# Editing a nanobody against UPF0235 protein F1847_02835

The site on UPF0235 protein F1847_02835, from Thermodesulfobacterium, posed a mixed chemical problem. Strands and a neighbouring helix presented backbone groups that need hydrogen-bond partners, along with nonpolar side chains set among charged ones. A binder had to cover the greasy parts without stranding the polar ones.

All structures were computed, and each effect on binding was inferred from how a model rated the interface, not measured.

Target sequence: MVLEVKVHPEKKKDRVLGYKLPNFLEVELRAKPQNNQANEALKQLLSTIFKISEGQIKIIKGKTQPKKLVNLEGLDQSQFEVYIKKFLKKE

Starting nanobody: QVQLVESGGGLVQAGGSLRLSCAASGRGFSDYTMGWFRQAPGKEREFVAAISLSGSRTYYADSVKGRFTISRDNAKNTVYLQMNSLKPEDTAVYYCAASYWYYGPIPRDWAAYWGQGTQVTVSS

Structure prediction before any mutation:
């Protein structure tokens, strides 16, 4: 599936701030935006949330922009909702 | 998907206290971050307080820190705002909100559901 992600780099923690159905996620990352660091940290966070490998995660558009389009290979809409809700209920 | 009804507003003297309640109906109350916003005449609706799904985390606007306390009872599908040491500048319509925003103060555009509001008036 394709996910729209808004990224806030140079924050204190890698975390999910919120989500909107069907396919929007807003996150903050510790990583800096330069030298692909934020994009690599984003892939690591998404891999942790959705239990897929980083090789299944491709940034399709917005590699240098805060709003990105990301393909999650092997994930569908129902799996997105299940995984994101489960991740966010951890306090 | 959730309906919100506020109560407990009224007229109070400066230095007084009020407790607002927000009753939620519908499904999934425990899945929402809950918050309070307020709107004074001629001003934009502003964030007041938010509480996490379990109640373990709370967030407050600087103008109300130490005076207001947000709480929730998930068994009763209710969120509360205890307002102490009220000032005339706290006069506003207070709105309950439910959100899919899970960390920090709730941005206004992330409030998915709103109540109709309850008037709080603080006289000097």
């Amino acid at each position: 599936m394709v996910l729209e992600v808004k990224v806030h780099p140079e924050k204190k923690k890698d975390r999910v701030l919120g989500y909107k159905l069907p396919n929007f996620l807003e996150v903050e990352l510790r990583a800096k935006p330069q030298n692909n660091q934020a994009n690599e940290a984003l892939k690591q966070l998404l891999s942790t949330i959705f239990k897929i490998s980083e090789g299944q995660i491709k940034i399709i558009k917005g590699k240098t922009q805060p709003k990105k389009l990301v393909n999650l290979e092997g994930l569908d809409q129902s799996q997105f909702e299940v995984y994101i809700k489960k991740f966010l209920k951890k306090e | 998907q959730v309906q919100l009804v506020e109560s407990g507003g009224g007229l109070v003297q400066a230095g007084g206290s009020l407790r607002l309640s927000c009753a939620a109906s519908g499904r999934g109350f425990s899945d929402y971050t809950m918050g309070w916003f307020r709107q004074a005449p001629g001003k934009e609706r502003e964030f007041v307080a938010a509480i996490s799904l379990s109640g373990s985390r709370t967030y407050y606007a600087d103008s109300v820190k130490g005076r207001f306390t947000i709480s929730r009872d998930n068994a009763k599908n209710t969120v509360y705002l205890q307002m102490n040491s009220l000032k005339p500048e706290d006069t506003a319509v207070y709105y309950c909100a439910a959100s899919y925003w899970y960390y920090g103060p709730i941005p206004r555009d992330w409030a998915a559901y709103w109540g109709q509001g309850t008037q709080v008036t603080v006289s000097s």

Numbering runs sequentially along each chain, not by an antibody scheme. Each step made one edit to the parent sequence, meaning the best design up to that point.

## A112L

The binder's Ala112, in CDR3, had no stable contact with the target. With leucine there, predicted binding held steady. Leu112 found no partner either, so the extra bulk probably had nothing to bury. Elsewhere, the binder's Asp31 gained a salt bridge to target Lys85, without evident benefit.

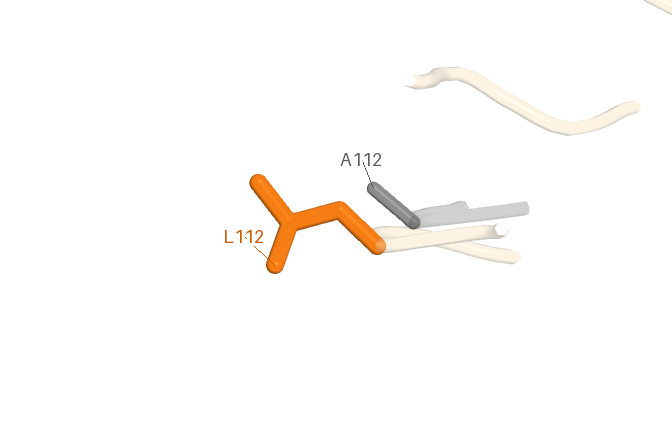
A112L, with no target residue near enough to draw; close-ups show the old side chain in gray, the new in orange and target residues in blue. Dashes in these pictures mark polar contacts in a single prediction; the text goes by what most predictions agree on, which may be fewer bonds.

## S56L

In CDR2, Ser56 only grazed the target's Glu91. The computed verdict on S56L was that binding was unaffected. Leucine made no lasting contact, which suggested a peripheral position, though the binder's Asp31 again paired with target Lys85.

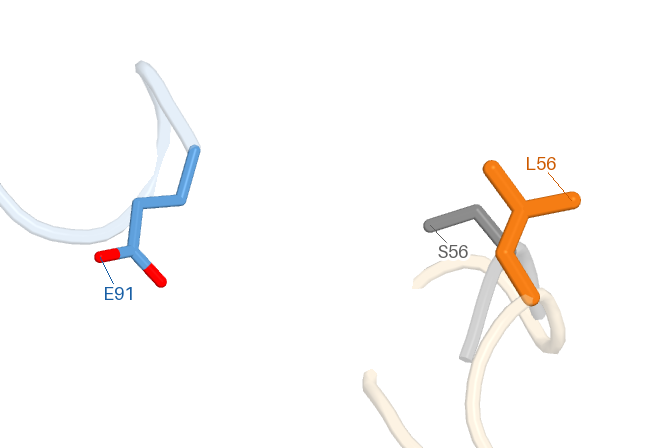
S56L beside target Glu91.

## S56Y

The same serine, at the fringe of target Glu91, was next exchanged for tyrosine. The model predicted that binding would stay about the same. The ring, like leucine, never settled against the target.

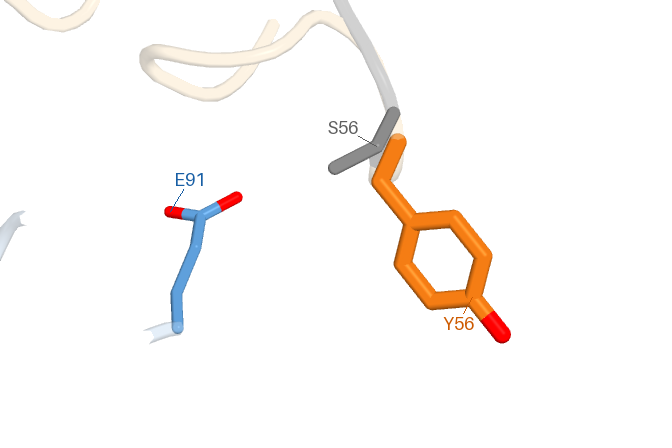
S56Y with target Glu91.

## W110N

Trp110 in CDR3 lay across the target's Gly18, Tyr19, Lys20, Phe24 and Glu26. With asparagine, predicted binding deteriorated relative to the parent sequence. Asn110 hydrogen-bonded to the backbone of target Tyr19, and the binder's Trp101 and Tyr103 added contacts, but these apparently could not replace a broad aromatic face.

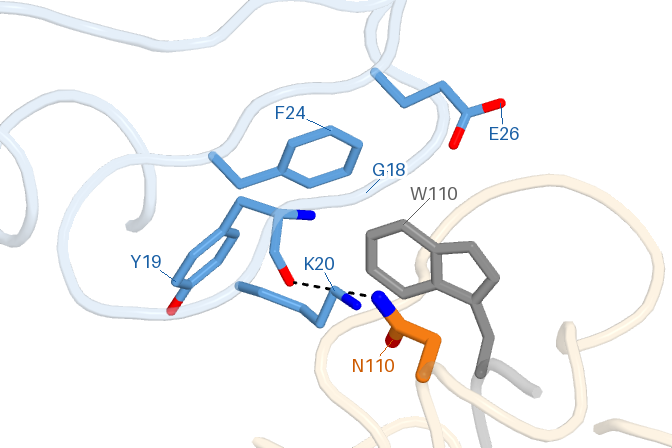
W110N with target Gly18, Tyr19, Lys20, Phe24 and Glu26.

## D109K

This edit reversed the charge of CDR3's Asp109, which brushed the target's Lys20. The upshot was no real change in modelled binding. Lys109 came near the like charge of target Lys6, but flexible lysines can often avoid each other in solvent, perhaps explaining the tolerance.

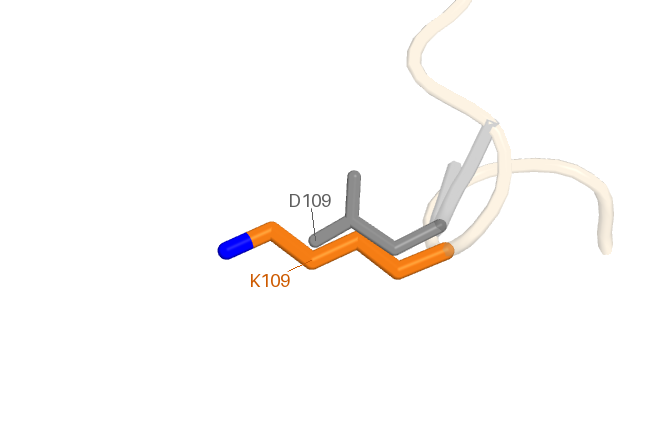
D109K, with no target residue near enough to draw.

## W101I

Trp101 in CDR3 rested against the target's Leu17 and Glu26. With isoleucine introduced, binding was expected to weaken. Ile101 instead met target Tyr19, through packing and a backbone hydrogen bond, while the binder's Tyr100 lost both interactions with that residue. The salt bridge from binder Asp31 to target Lys89 also broke. Despite some new packing elsewhere, the smaller, branched side chain seemed to have shifted the loop unfavorably.

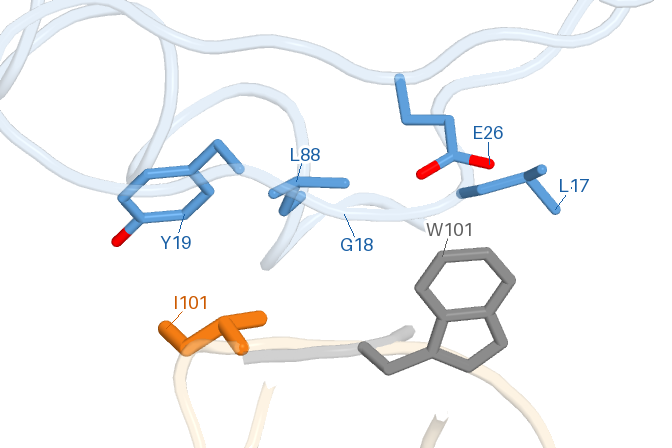
W101I with target Leu17, Gly18, Tyr19, Glu26 and Leu88.

## S54T

Ser54 in CDR2 hydrogen-bonded to the target's Glu91 through both backbone and side chain. With threonine, computed binding stayed level with the parent sequence. Thr54 let go of Glu91, while binder Asp31 bridged to target Lys85. Either the lost bonds were worth little or the new pairing offset them.

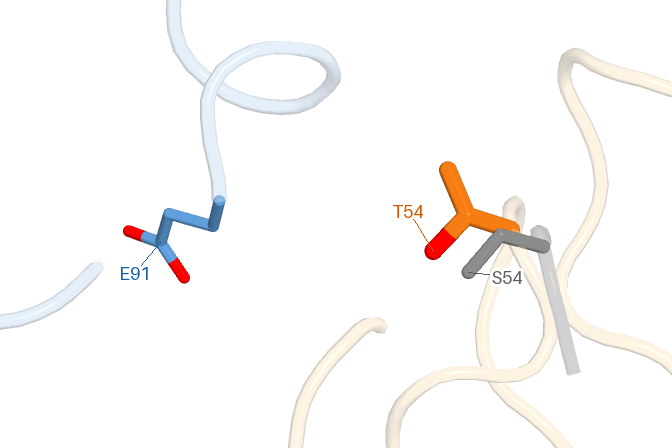
S54T beside target Glu91.

## W110D

Aspartate next replaced the tryptophan covering target Gly18, Tyr19, Lys20, Phe24 and Glu26. The prediction was far poorer binding. The model could not place the nanobody reliably, leaving no contacts to interpret. A short acid would plausibly both uncover the nonpolar patch and repel Glu26.

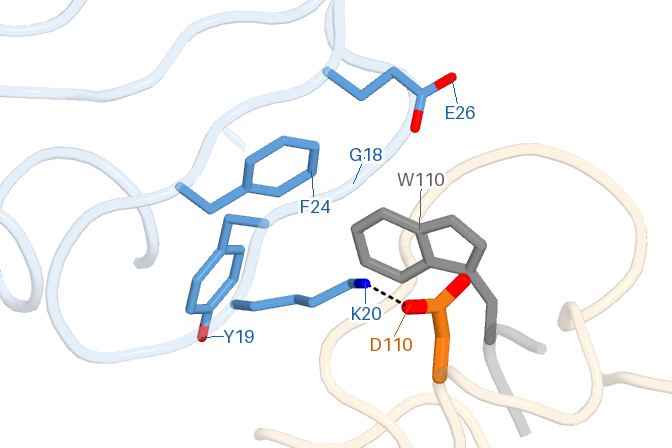
W110D with target Gly18, Tyr19, Lys20, Phe24 and Glu26.

## D31A

Asp31 in CDR1 formed a salt bridge with Lys89 on the target's helix. The model indicated that alanine would weaken binding. Ala31 had no steady partner and nothing else changed in the contacts, so the ion pair probably mattered.

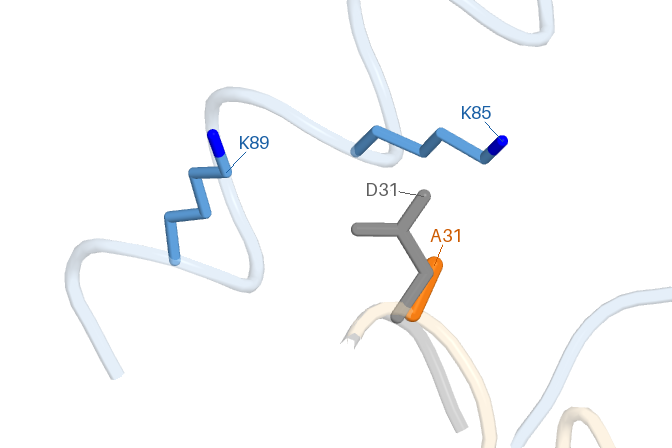
D31A with target Lys85 and Lys89.

## L53Y

Leu53 in CDR2 made only glancing contact with target Glu91. With tyrosine, predicted binding fell below that of the parent sequence. Tyr53 merely skimmed target Leu88 and Lys89. The binder lost Asp31's salt bridge, and its backbone bond to target Tyr19 passed from Tyr100 to Trp101, which left target Glu26. The larger ring may have nudged the binder out of register.

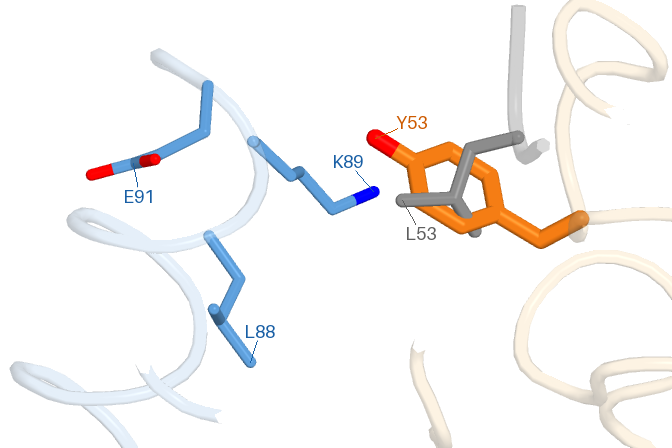
L53Y with target Leu88, Lys89 and Glu91.

## Y102D

Tyr102 in CDR3 bonded backbone to backbone with target Leu17 and nestled against Gly18, Tyr19 and Leu88. For aspartate, the computed result was poorer binding. Asp102 kept the backbone bond and touched Leu88, but brought a negative charge into nonpolar surroundings near target Glu91, a likely penalty. The binder's Tyr100 also lost its backbone bond, and new contacts from Asp31 and Tyr103 did not compensate.

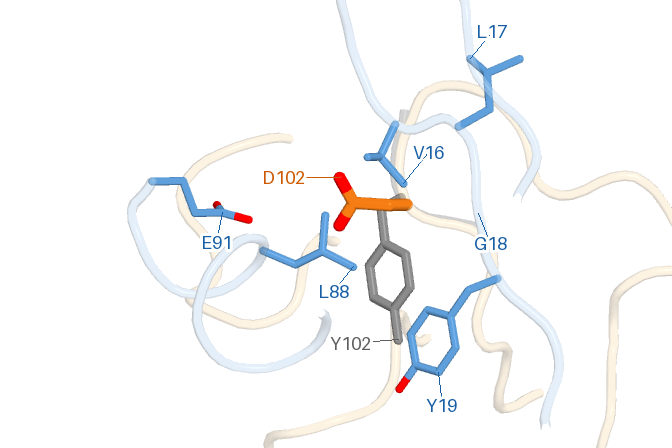
Y102D with target Leu17, Gly18, Tyr19, Leu88 and Glu91.

## Y102M

Methionine then replaced the same tyrosine, which lay between the target's strand and Leu88. Binding was predicted to improve greatly, and Y102M entered the parent sequence. Met102 retained the backbone bond and fitted against target Leu17 and Leu88. A flexible, nonpolar chain probably suited these leucines better than a rigid ring or an acid. The binder's Ser30 gained a hydrogen bond to target Lys89 and Leu53 leaned on that lysine, while Arg57 lost its salt bridge to target Glu91.

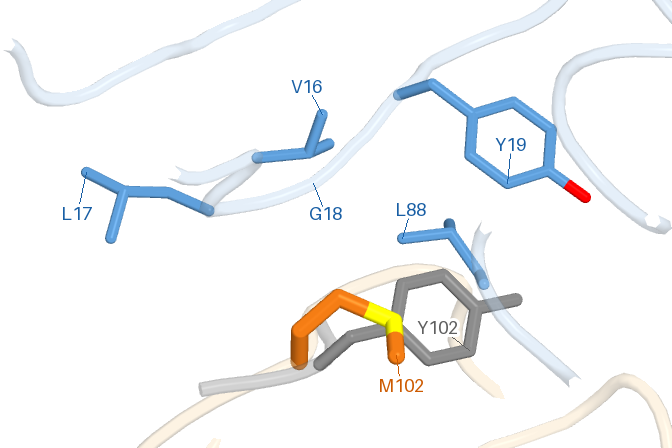
Y102M with target Leu17, Gly18, Tyr19 and Leu88.

## W101Y

On the Y102M background, tyrosine replaced Trp101, which still contacted target Leu17 and Glu26. Modelled binding declined against the new parent sequence. Tyr101 only lightly touched target Leu17 and Gly18. Taken with the isoleucine result, this suggested that the position needed tryptophan's size and reach.

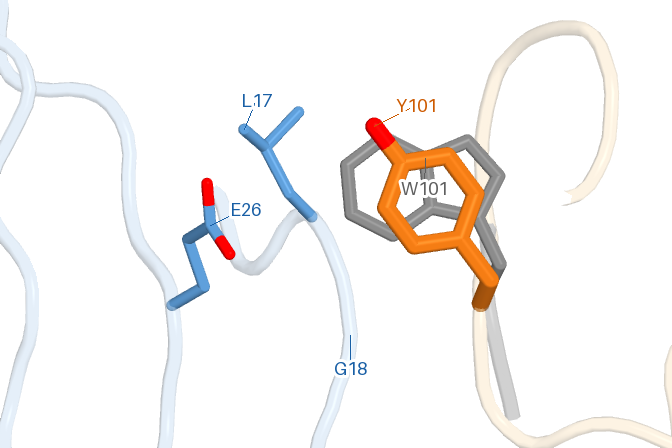
W101Y with target Leu17, Gly18 and Glu26.

## W110F

Phenylalanine was tried in place of Trp110, on the target patch formed by Gly18, Tyr19, Lys20, Phe24 and Glu26. The outcome was better predicted binding, and W110F was carried forward alongside Y102M. Phe110 covered the same patch except for Glu26. The binder's Trp101 gained target Gly18, while Leu53 slipped off target Lys89. Unlike asparagine or aspartate, phenylalanine preserved an aromatic face, and its smaller ring may have fitted more comfortably.

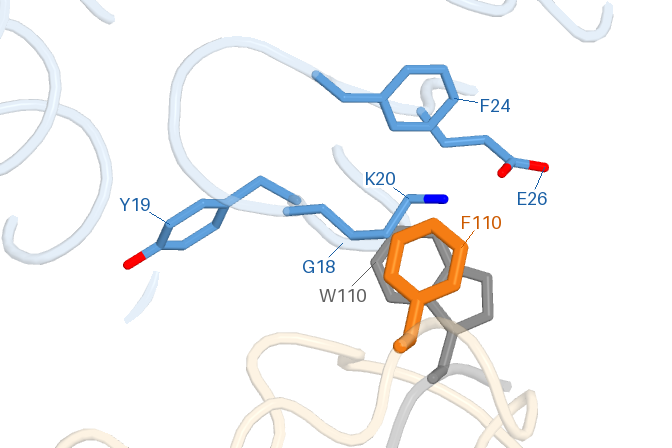
W110F with target Gly18, Tyr19, Lys20, Phe24 and Glu26.

## Y100I

Tyr100 in CDR3 shared a backbone hydrogen bond with target Tyr19 and now lay against Tyr19, Leu21 and Lys85. With isoleucine, binding was expected to weaken sharply. No trustworthy binding arrangement emerged, so contacts could not explain the drop. Branching close to the backbone may have obstructed the loop's approach to the strand.

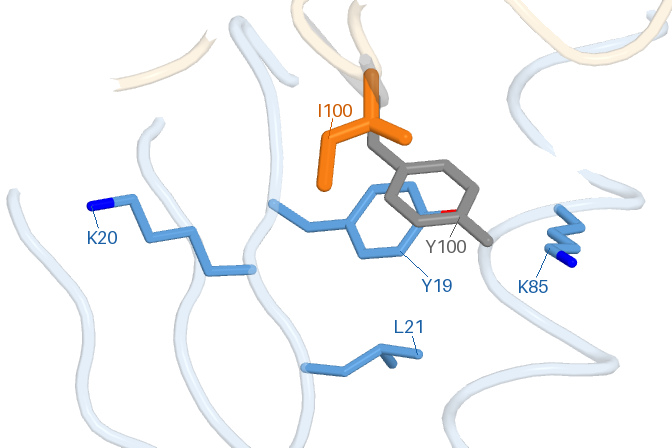
Y100I with target Tyr19, Lys20, Leu21 and Lys85.

## Y100G

Glycine removed the side chain that touched target Tyr19, Leu21 and Lys85 altogether. Predicted binding improved over the parent sequence, and the edit was kept. Gly100 preserved the backbone bond to Tyr19. The binder's Asp31 and Tyr32 closed in on target Lys85, with Tyr32 adding a hydrogen bond. The position seemed to work mainly through its backbone: glycine may have eased the pairing that isoleucine hindered, while making room for CDR1.

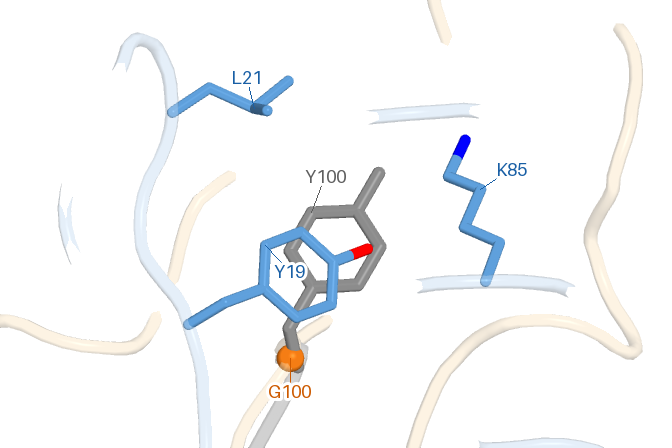
Y100G with target Tyr19, Leu21 and Lys85.

## The resulting design

The best design combined Y102M, W110F and Y100G. Its predicted binding was far better than that of the starting nanobody, and the model was confident in its interface.

Final sequence: QVQLVESGGGLVQAGGSLRLSCAASGRGFSDYTMGWFRQAPGKEREFVAAISLSGSRTYYADSVKGRFTISRDNAKNTVYLQMNSLKPEDTAVYYCAASGWMYGPIPRDFAAYWGQGTQVTVSS

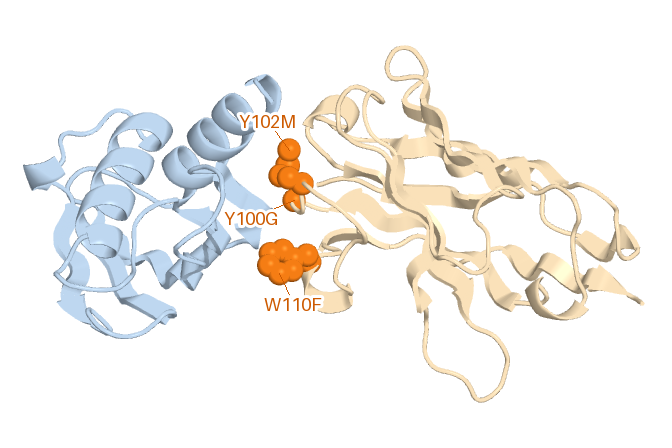
The whole final complex, with the target in pale blue, the binder in pale orange and side chains that differ from the start as orange spheres.

## What the target wanted from a binder

The predictions favored a CDR3 laid along the target's strand, with backbone hydrogen bonds from binder position 100 to Tyr19 and from 102 to Leu17. Among the residues tried, they preferred glycine at 100, tryptophan at 101 over target Leu17, Gly18 and Glu26, and flexible, nonpolar methionine at 102 against target Leu17 and Leu88. Position 110 needed an aromatic ring, preferably phenylalanine, over target Gly18, Tyr19, Lys20 and Phe24. The binder's Tyr103 also covered target Arg15 and Leu17, but was never varied.

On the helix, the predictions favored an acid at binder position 31 to pair with target Lys89. Binder Ser30 and Tyr32 supplied hydrogen bonds to Lys89 and Lys85 respectively, and Leu53 again rested on Lys89 in the final model.

The choices to avoid, by these predictions, were small polar or acidic residues at 110, an acid at 102, isoleucine at 100, smaller side chains at 101, tyrosine at 53 and loss of the acid at 31. The edits tried at 54, 56, 109 and 112 made little difference, although binder Asp109 did form a salt bridge with target Lys20 in the final complex.